Nanobody variants against a Parabasalia peptidylprolyl isomerase

The nanobody covered a hydrophobic pocket on its target, a peptidylprolyl isomerase from Parabasalia, along with the strands and loops around it. Aliphatic and aromatic side chains lined the pocket, while the rim offered exposed backbone and several lysines. All structures and binding outcomes here were computer predictions, not measurements.

Target sequence: MGFLLLFYLIKYIISLQANDSRLKIGIIKAAPNCDRWIEDGNWIYAHIVARVEGRDEPVLNTYNDKPMYLMVNNSKFIPGFNIGLRGACEFETRRITIPPELAYGDKFVDGLFGPQATWTVDAEILEILKDISI

Starting nanobody: QVQLVESGGGLVQAGGSLRLSCAASGRNVNNYTMGWFRQAPGKERDIVAAIRWTSPITYYADSVKGRFTISRDNAKNTVYLQMNSLKPEDTAVYYCNAREFFSKRLDEYDSWGQGTQVTVSS

The predicted pose of the binder on its target:
Amino acid sequence: MGFLLLFYLIKYIISLQANDSRLKIGIIKAAPNCDRWIEDGNWIYAHIVARVEGRDEPVLNTYNDKPMYLMVNNSKFIPGFNIGLRGACEFETRRITIPPELAYGDKFVDGLFGPQATWTVDAEILEILKDISI
Amino acid sequence: QVQLVESGGGLVQAGGSLRLSCAASGRNVNNYTMGWFRQAPGKERDIVAAIRWTSPITYYADSVKGRFTISRDNAKNTVYLQMNSLKPEDTAVYYCNAREFFSKRLDEYDSWGQGTQVTVSS
């Protein structure tokens, strides 16, 4: 087992880890306690502010109305939104930076977002419902 | 997920006006963006106008800019399309559309109304 082979294995492992870290998560406001956190299948109430990189005006801002009520890891949502919410503490506010490959890729909607858009999603977790809730 | 009911279509002379309404009901209506599409005979369904979630930001197809106005009444969960200066080429079935925000398949999970006919006579 030569030094070059070990170096190659380390580079390969780093490459796998880099791919898993393409999603960026920052904490805007920490929860006072993380007694409850989001797991797949939980329903949550959350305020969402979503922006496309390069534009100041939010595409979505639920503070203008009501929080969203949604199930985390619902397969109908873009993967970056589901992955970015996983593990968030109740009462936490996090910023999820979603690269295009975990969002819409080459897809676009005229007047809303262009192809290869990077999204920034601020999510304030108001309530986590561990059982089925409607 | 949401149910959509259009109204306000009809026959109108060129240069006239119509106002279409789309009432949305169901669970989590505030998770959806709303839009209007139209389909003329023998043509594909095309976007006419859309209104963004919780914001007055709007989109209009070039063929209707300056003539059509989309608006929303959040208290009634209703979206309107005010159509002014109507032309015979605006003749189509008009469909209301709702799309849940962050849906990964932009067209597959959409909700559609039954459509309302708009006929513009010359």

Numbering runs sequentially along each chain, not by an antibody scheme. In the starting design, CDR1 lay along target P67 to Y69, CDR2 reached target L60, N61 and the loop around G111, and CDR3 entered the pocket. Each variant was made from the best design so far, called the template, beginning with the starting nanobody.

Variant 1. F101L/S103D/K104P read as a large loss in predicted affinity. In the template's CDR3, F101 rested on target V59 and L60, while the backbone of S103 and K104 hydrogen-bonded to target Y104, K76 and K107. The variant could not be placed reliably. Proline may have disturbed that bonding, but its effect was not separated from those of the other replacements.

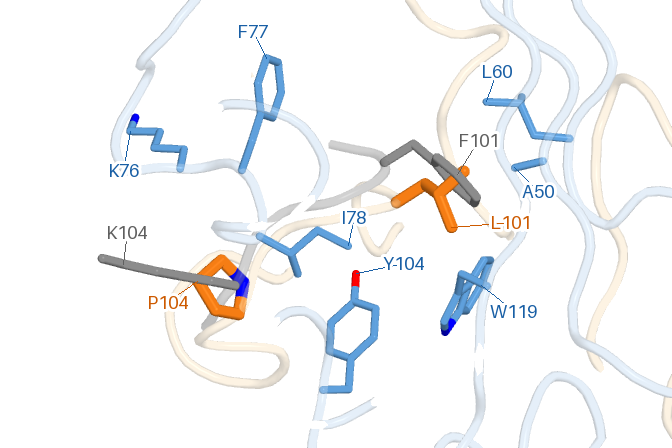
K104P and F101L near target L60, K76, F77 and I78, with old side chains gray, new ones orange and target residues blue. In every panel, a dashed line is a polar contact in that particular model; the text counts only contacts that most of the models share.

Variant 2. Benchmarked against the template, F102Q ranked far lower for predicted binding. Binder F102 had filled the pocket formed by target I48, A50, I78, F81, W119 and V121, with a backbone hydrogen bond to I78. No dependable pose emerged with glutamine, whose polar amide probably suited this greasy cavity poorly.

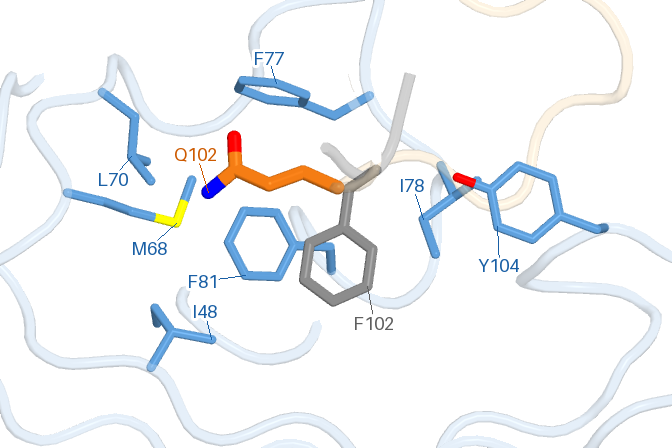
F102Q laid onto the template's pose, among target I48, I78 and F81.

Variant 3. For W53L/I57H/E100R, the computed verdict was strongly destabilizing for binding. In CDR2, W53 had contacted target L60 and I57 had contacted target E57, while E100 in CDR3 formed a salt bridge with target K76. The new arrangement was uncertain. Arginine could have turned that attraction into repulsion, though the CDR2 replacements may also have contributed.

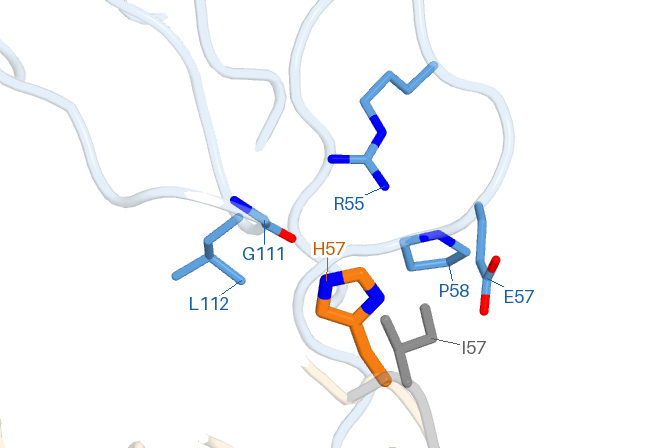
I57H laid onto the template's pose, near target R55, E57 and P58.

Variant 4. With Y59D/S103A/L106F in place, the nanobody was predicted to bind about as well as the template, which was retained. In CDR2, D59 kept contact with target G111 but lost D110. In CDR3, A103 preserved the backbone hydrogen bond to target Y104, which needed no serine hydroxyl. Binder F106 lost target K107 but still covered Y104, V109 and F113, suggesting that this patch accepted either hydrophobic side chain.

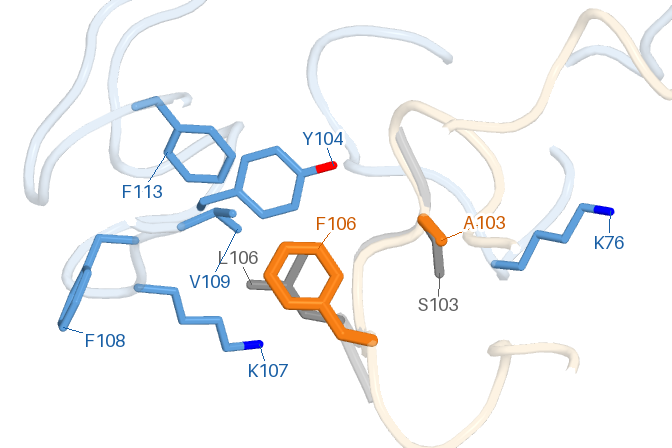
L106F and S103A beside target Y104, K107, V109 and F113.

Variant 5. With F102L, predicted binding fell far below the template's. Leucine kept this CDR3 position hydrophobic, yet no reliable complex was obtained. The pocket between target I48, F81 and W119 apparently needed the size or flat shape of the phenyl ring as well.

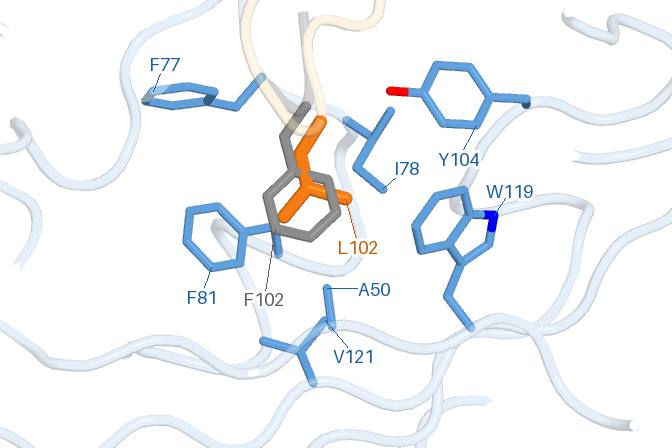
F102L among target A50, I78, F81, W119 and V121.

Variant 6. The reading on F102I was a probable large loss in affinity. Isoleucine, smaller than phenylalanine and branched close to the backbone, left the binder without a trustworthy placement. Like leucine, it presumably could not reproduce the ring's reach across the pocket.

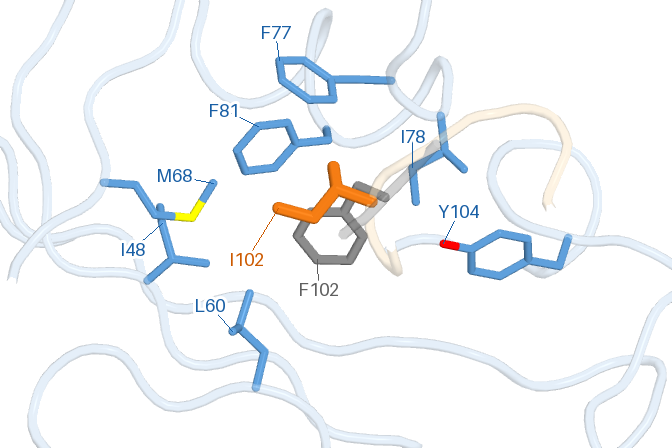
F102I near target I48, L60, I78 and F81.

Variant 7. Compared with the template, S55A/F102L/K104R ranked lower for predicted binding. Binder S55 in CDR2 had made no steady contact, whereas K104 lay along target S75 to I78. The loss was milder than with F102L alone, hinting that the added replacements compensated in part, but the pose was too uncertain to show how.

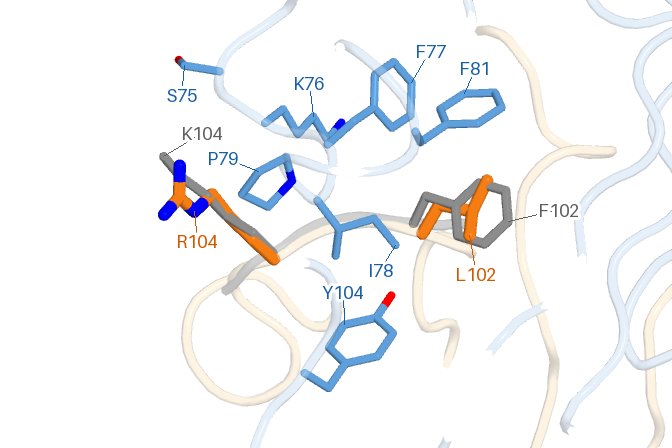
F102L and K104R beside target S75, K76, F77, I78 and F81.

Variant 8. For T54S/S55A/K104R, the computed verdict was stabilizing for binding, and this variant became the template. Binder S54 kept the hydrogen bond to the target N61 backbone but lost the one to N64, and A55 made no steady contact. R104 preserved lysine's hydrogen bonds to target S75, K76 and K107, with less packing against K76 and F77. Elsewhere, binder R27 gained target Y69 and binder N74 gained target D65, while Y59 left target D110. These mixed shifts did not clearly explain the gain or single out a replacement.

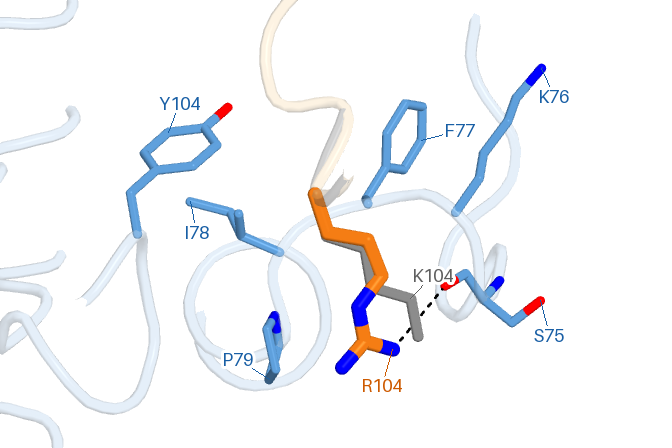
K104R alongside target S75, K76, F77 and I78.

Variant 9. With N28F/I57W/F102V in place, the nanobody was expected to bind far worse. Binder N28 in CDR1 had only grazed target Y69, and I57 had leaned on target V59 and L112. The new contacts could not be assigned. Given the earlier replacements of F102, losing its ring was a likely cause, although the two added aromatics were not tested separately.

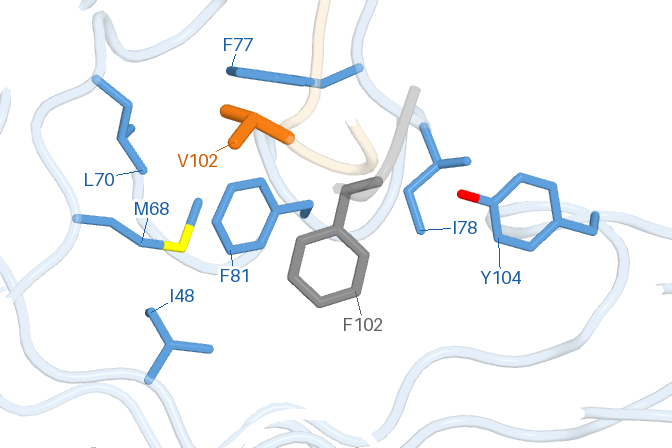
F102V laid onto the template's pose, among target I48, I78 and F81.

Variant 10. With R27V/N31K/L106Y, the nanobody ranked far below the template in predicted binding. In CDR1, R27 and N31 had both hydrogen-bonded to target Y69, while L106 sat against target Y104, K107, V109 and F113. No convincing pose remained. Disrupted CDR1 bonds or a hydroxyl on the largely hydrophobic patch could each have been responsible.

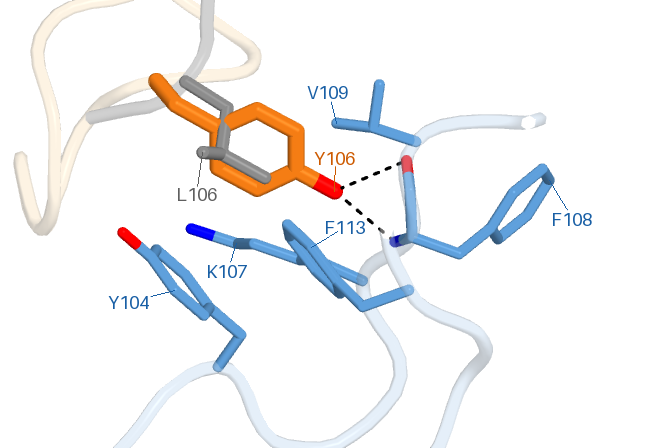
L106Y beside target Y104, K107, V109 and F113.

Variant 11. R52S read as a large gain in predicted affinity and was carried forward into the template. This CDR2 arginine had only brushed target V59, V109, D110 and L112, and serine brushed V59 alone. Nearby, binder S54 regained its backbone hydrogen bond to target N64 and A55 settled onto V59. Binder N28 bonded to the target Y69 backbone, while R27, N74 and F101 lost contact with target Y69, D65 and A50, respectively. Removing a bulky, poorly engaged side chain probably let CDR2 seat better. Charge may also have mattered, since R52 had been close to target R55 in the starting design.

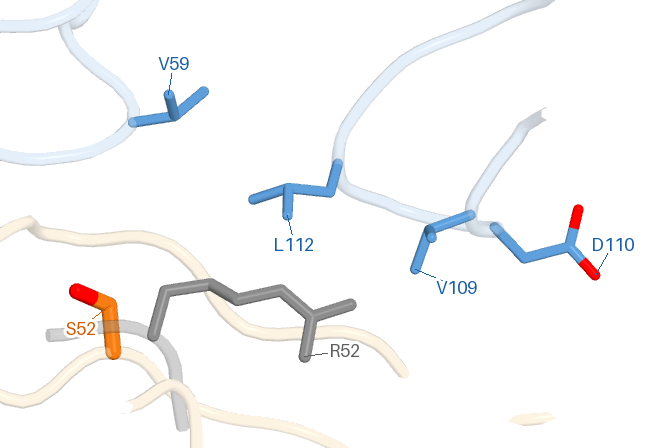
R52S near target V59, V109, D110 and L112.

Variant 12. Benchmarked against the template, N28L/N31Y/R104W ranked far lower for modelled binding. Both replaced asparagines had hydrogen-bonded to the target Y69 backbone, whereas L28 made no steady contact and Y31 merely skimmed target L60. Binder N30 also lost its bonds to target K66 and P67. W104 kept the backbone bond to target K76 and touched more of that loop, so the release of CDR1 seemed the likelier cause.

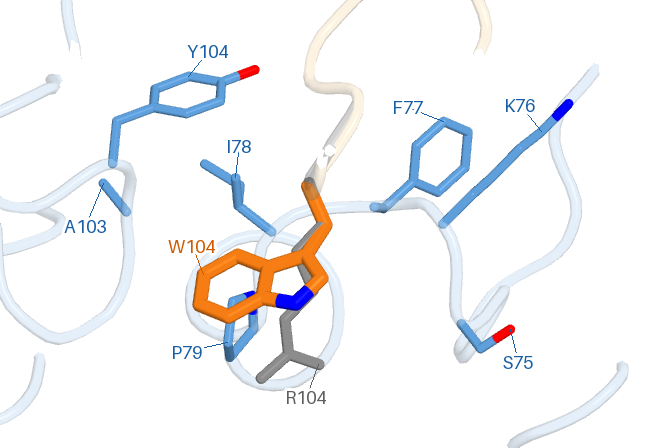
R104W alongside target K76, F77, I78 and P79.

Variant 13. For F102Y, the prediction was strongly destabilizing for binding. The template's phenylalanine was enclosed by the hydrophobic pocket, now including target L60. Tyrosine added only a hydroxyl, yet the binder could no longer be placed with confidence. The cavity probably lacked room or a hydrogen-bond partner for that group.

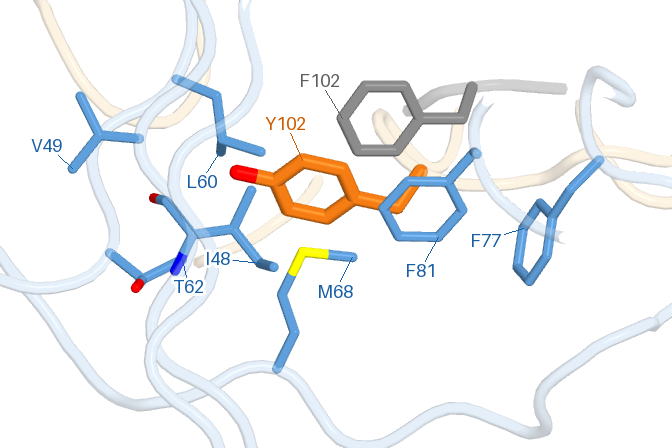
F102Y laid onto the template's pose, near target I48, L60, M68 and F81.

Variant 14. With N30E in place, the nanobody was predicted to bind far worse. N30 in CDR1 had hydrogen-bonded to the backbone of target K66 and P67, but glutamate only rested against K66. Binder N28, F102 and Y109 also lost packing against target Y69, L60 and K76, respectively. Glutamate is longer and lacks the amide's hydrogen-bond donor, which plausibly made it a poor match for exposed backbone carbonyls.

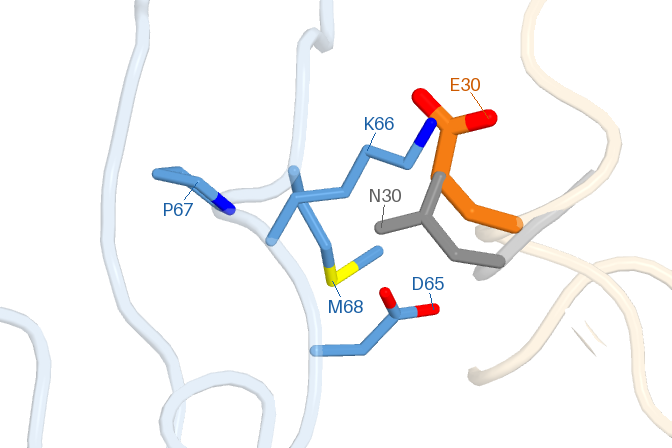
N30E beside target D65, K66, P67 and M68.

Variant 15. With F102G, computed binding dropped far below the template's. Glycine retained the backbone hydrogen bond to target I78 but gave up all side-chain contact with the pocket. Binder F101 shifted from target V59 toward A50, M68 and F81. Neither that shift nor the surviving bond appeared to make up for the missing ring.

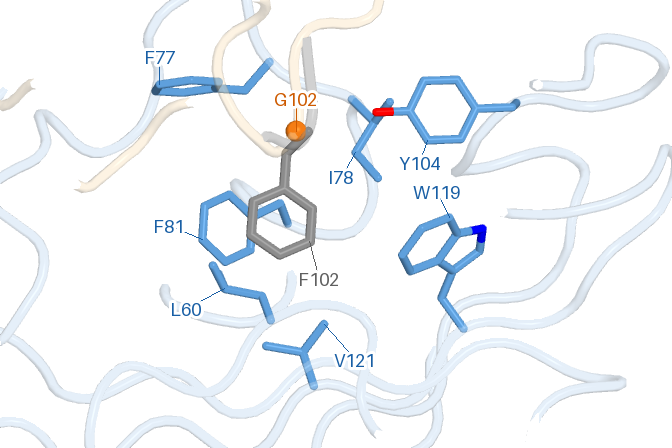
F102G among target L60, I78, F81, W119 and V121.

Variant 16. The reading on F101S was a probable large loss in affinity. Binder F101 had covered target V59 and L60 at the pocket's edge, and the serine variant had no well-defined placement. A small polar side chain presumably could not cover this hydrophobic surface.

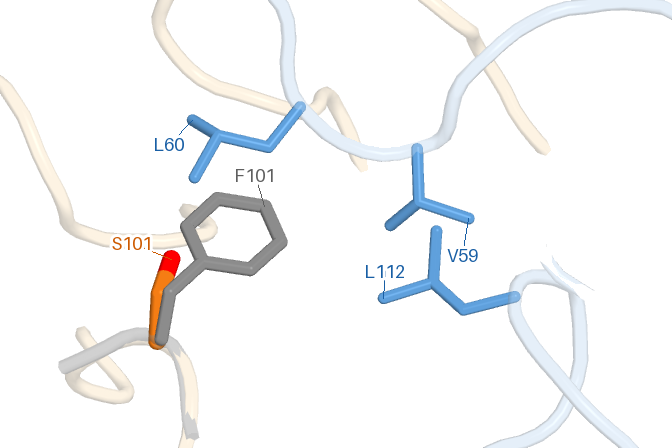
F101S near target V59, L60 and L112.

Variant 17. Set against the template, R104P ranked far lower for predicted binding. Proline contacted target K76, F77 and I78 and gained a backbone bond to K107, but lost arginine's backbone pairing with K76. The salt bridge from binder E100 to K76 also disappeared, as did the contact of F102 with target I48. Proline has no backbone NH to donate, which probably unsettled CDR3 along this loop.

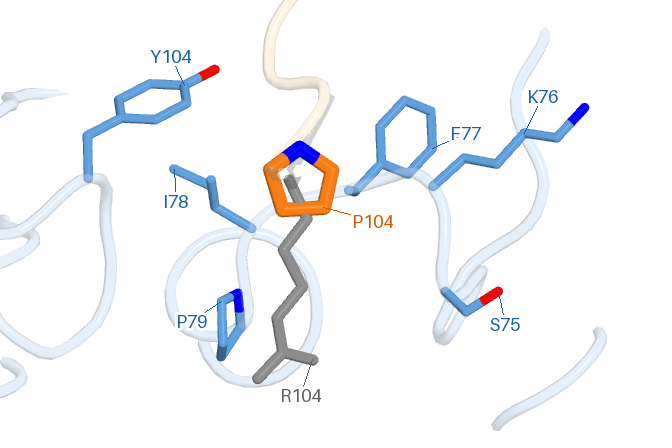
R104P alongside target K76, F77 and I78.

Variant 18. For N31M/S54H/A55N, the computed verdict was strongly destabilizing for binding. Binder M31 touched target M68 and F77 but lost the hydrogen bond to Y69. H54 lay against target N61, N64 and D65 without serine's hydrogen bonds, and N55 gave up alanine's contact with target V59 and L60. Binder F102 also lost target I48 and L60. Trading hydrogen bonds for bulk seemed costly, though no replacement was isolated.

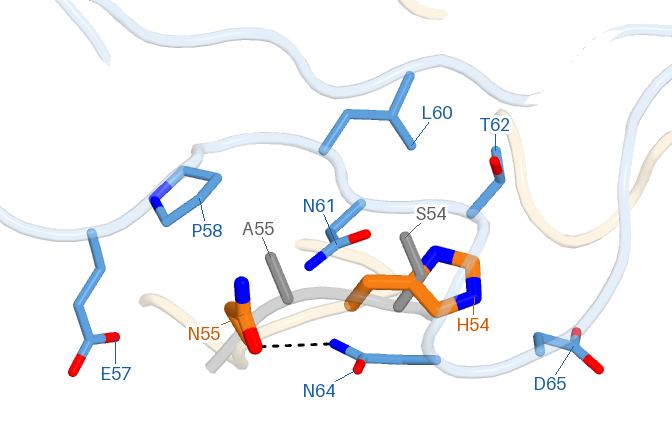
S54H and A55N near target L60, N61, N64 and D65.

The best design overall was variant 11, which carried R52S/T54S/S55A/K104R. Its predicted binding was far better than that of the starting nanobody, and its interface was modelled with moderate confidence.

Final nanobody: QVQLVESGGGLVQAGGSLRLSCAASGRNVNNYTMGWFRQAPGKERDIVAAISWSAPITYYADSVKGRFTISRDNAKNTVYLQMNSLKPEDTAVYYCNAREFFSRRLDEYDSWGQGTQVTVSS

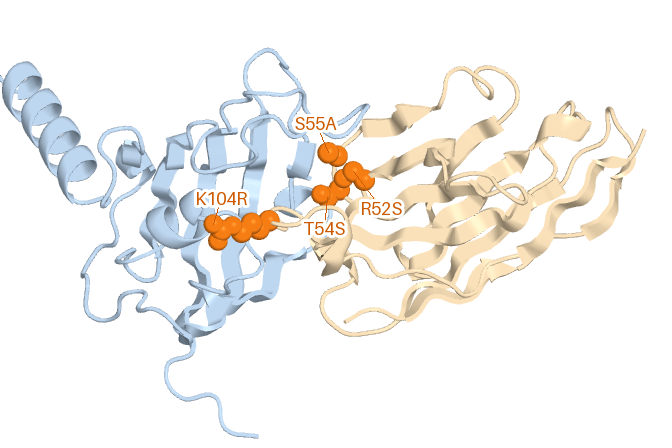
The final complex, with the target pale blue, the binder pale orange and the side chains that differ from the start as orange spheres.

Above all, the predictions favored phenylalanine at binder position 102, in the pocket of target I48, A50, L60, I78, F81, W119 and V121. Leucine, isoleucine, glutamine, glycine and even tyrosine each fared far worse there. Beside it, they favored a large hydrophobic residue at 101 over target V59 and L60, and a residue at 104 whose backbone could pair with target K76, such as arginine or lysine. Binder E100 supplied a salt bridge to K76, although it was never replaced alone. Alanine at 103 and phenylalanine at 106 were tolerated in combination with Y59D.

Around the rim, the predictions favored short side chains that could bond to the target's backbone. In CDR1 this meant asparagine at 30 and, on evidence from combined replacements, at 28 and 31. In CDR2 it meant small residues, most clearly serine at 52, with serine at 54 bonding to target N61 and N64 and alanine at 55 lying over V59 and L60. The choices to avoid were any tested departure from F102, serine at 101, proline at 104, glutamate at 30, arginine at 52, and probably larger rim residues that give up hydrogen bonds to the target's backbone.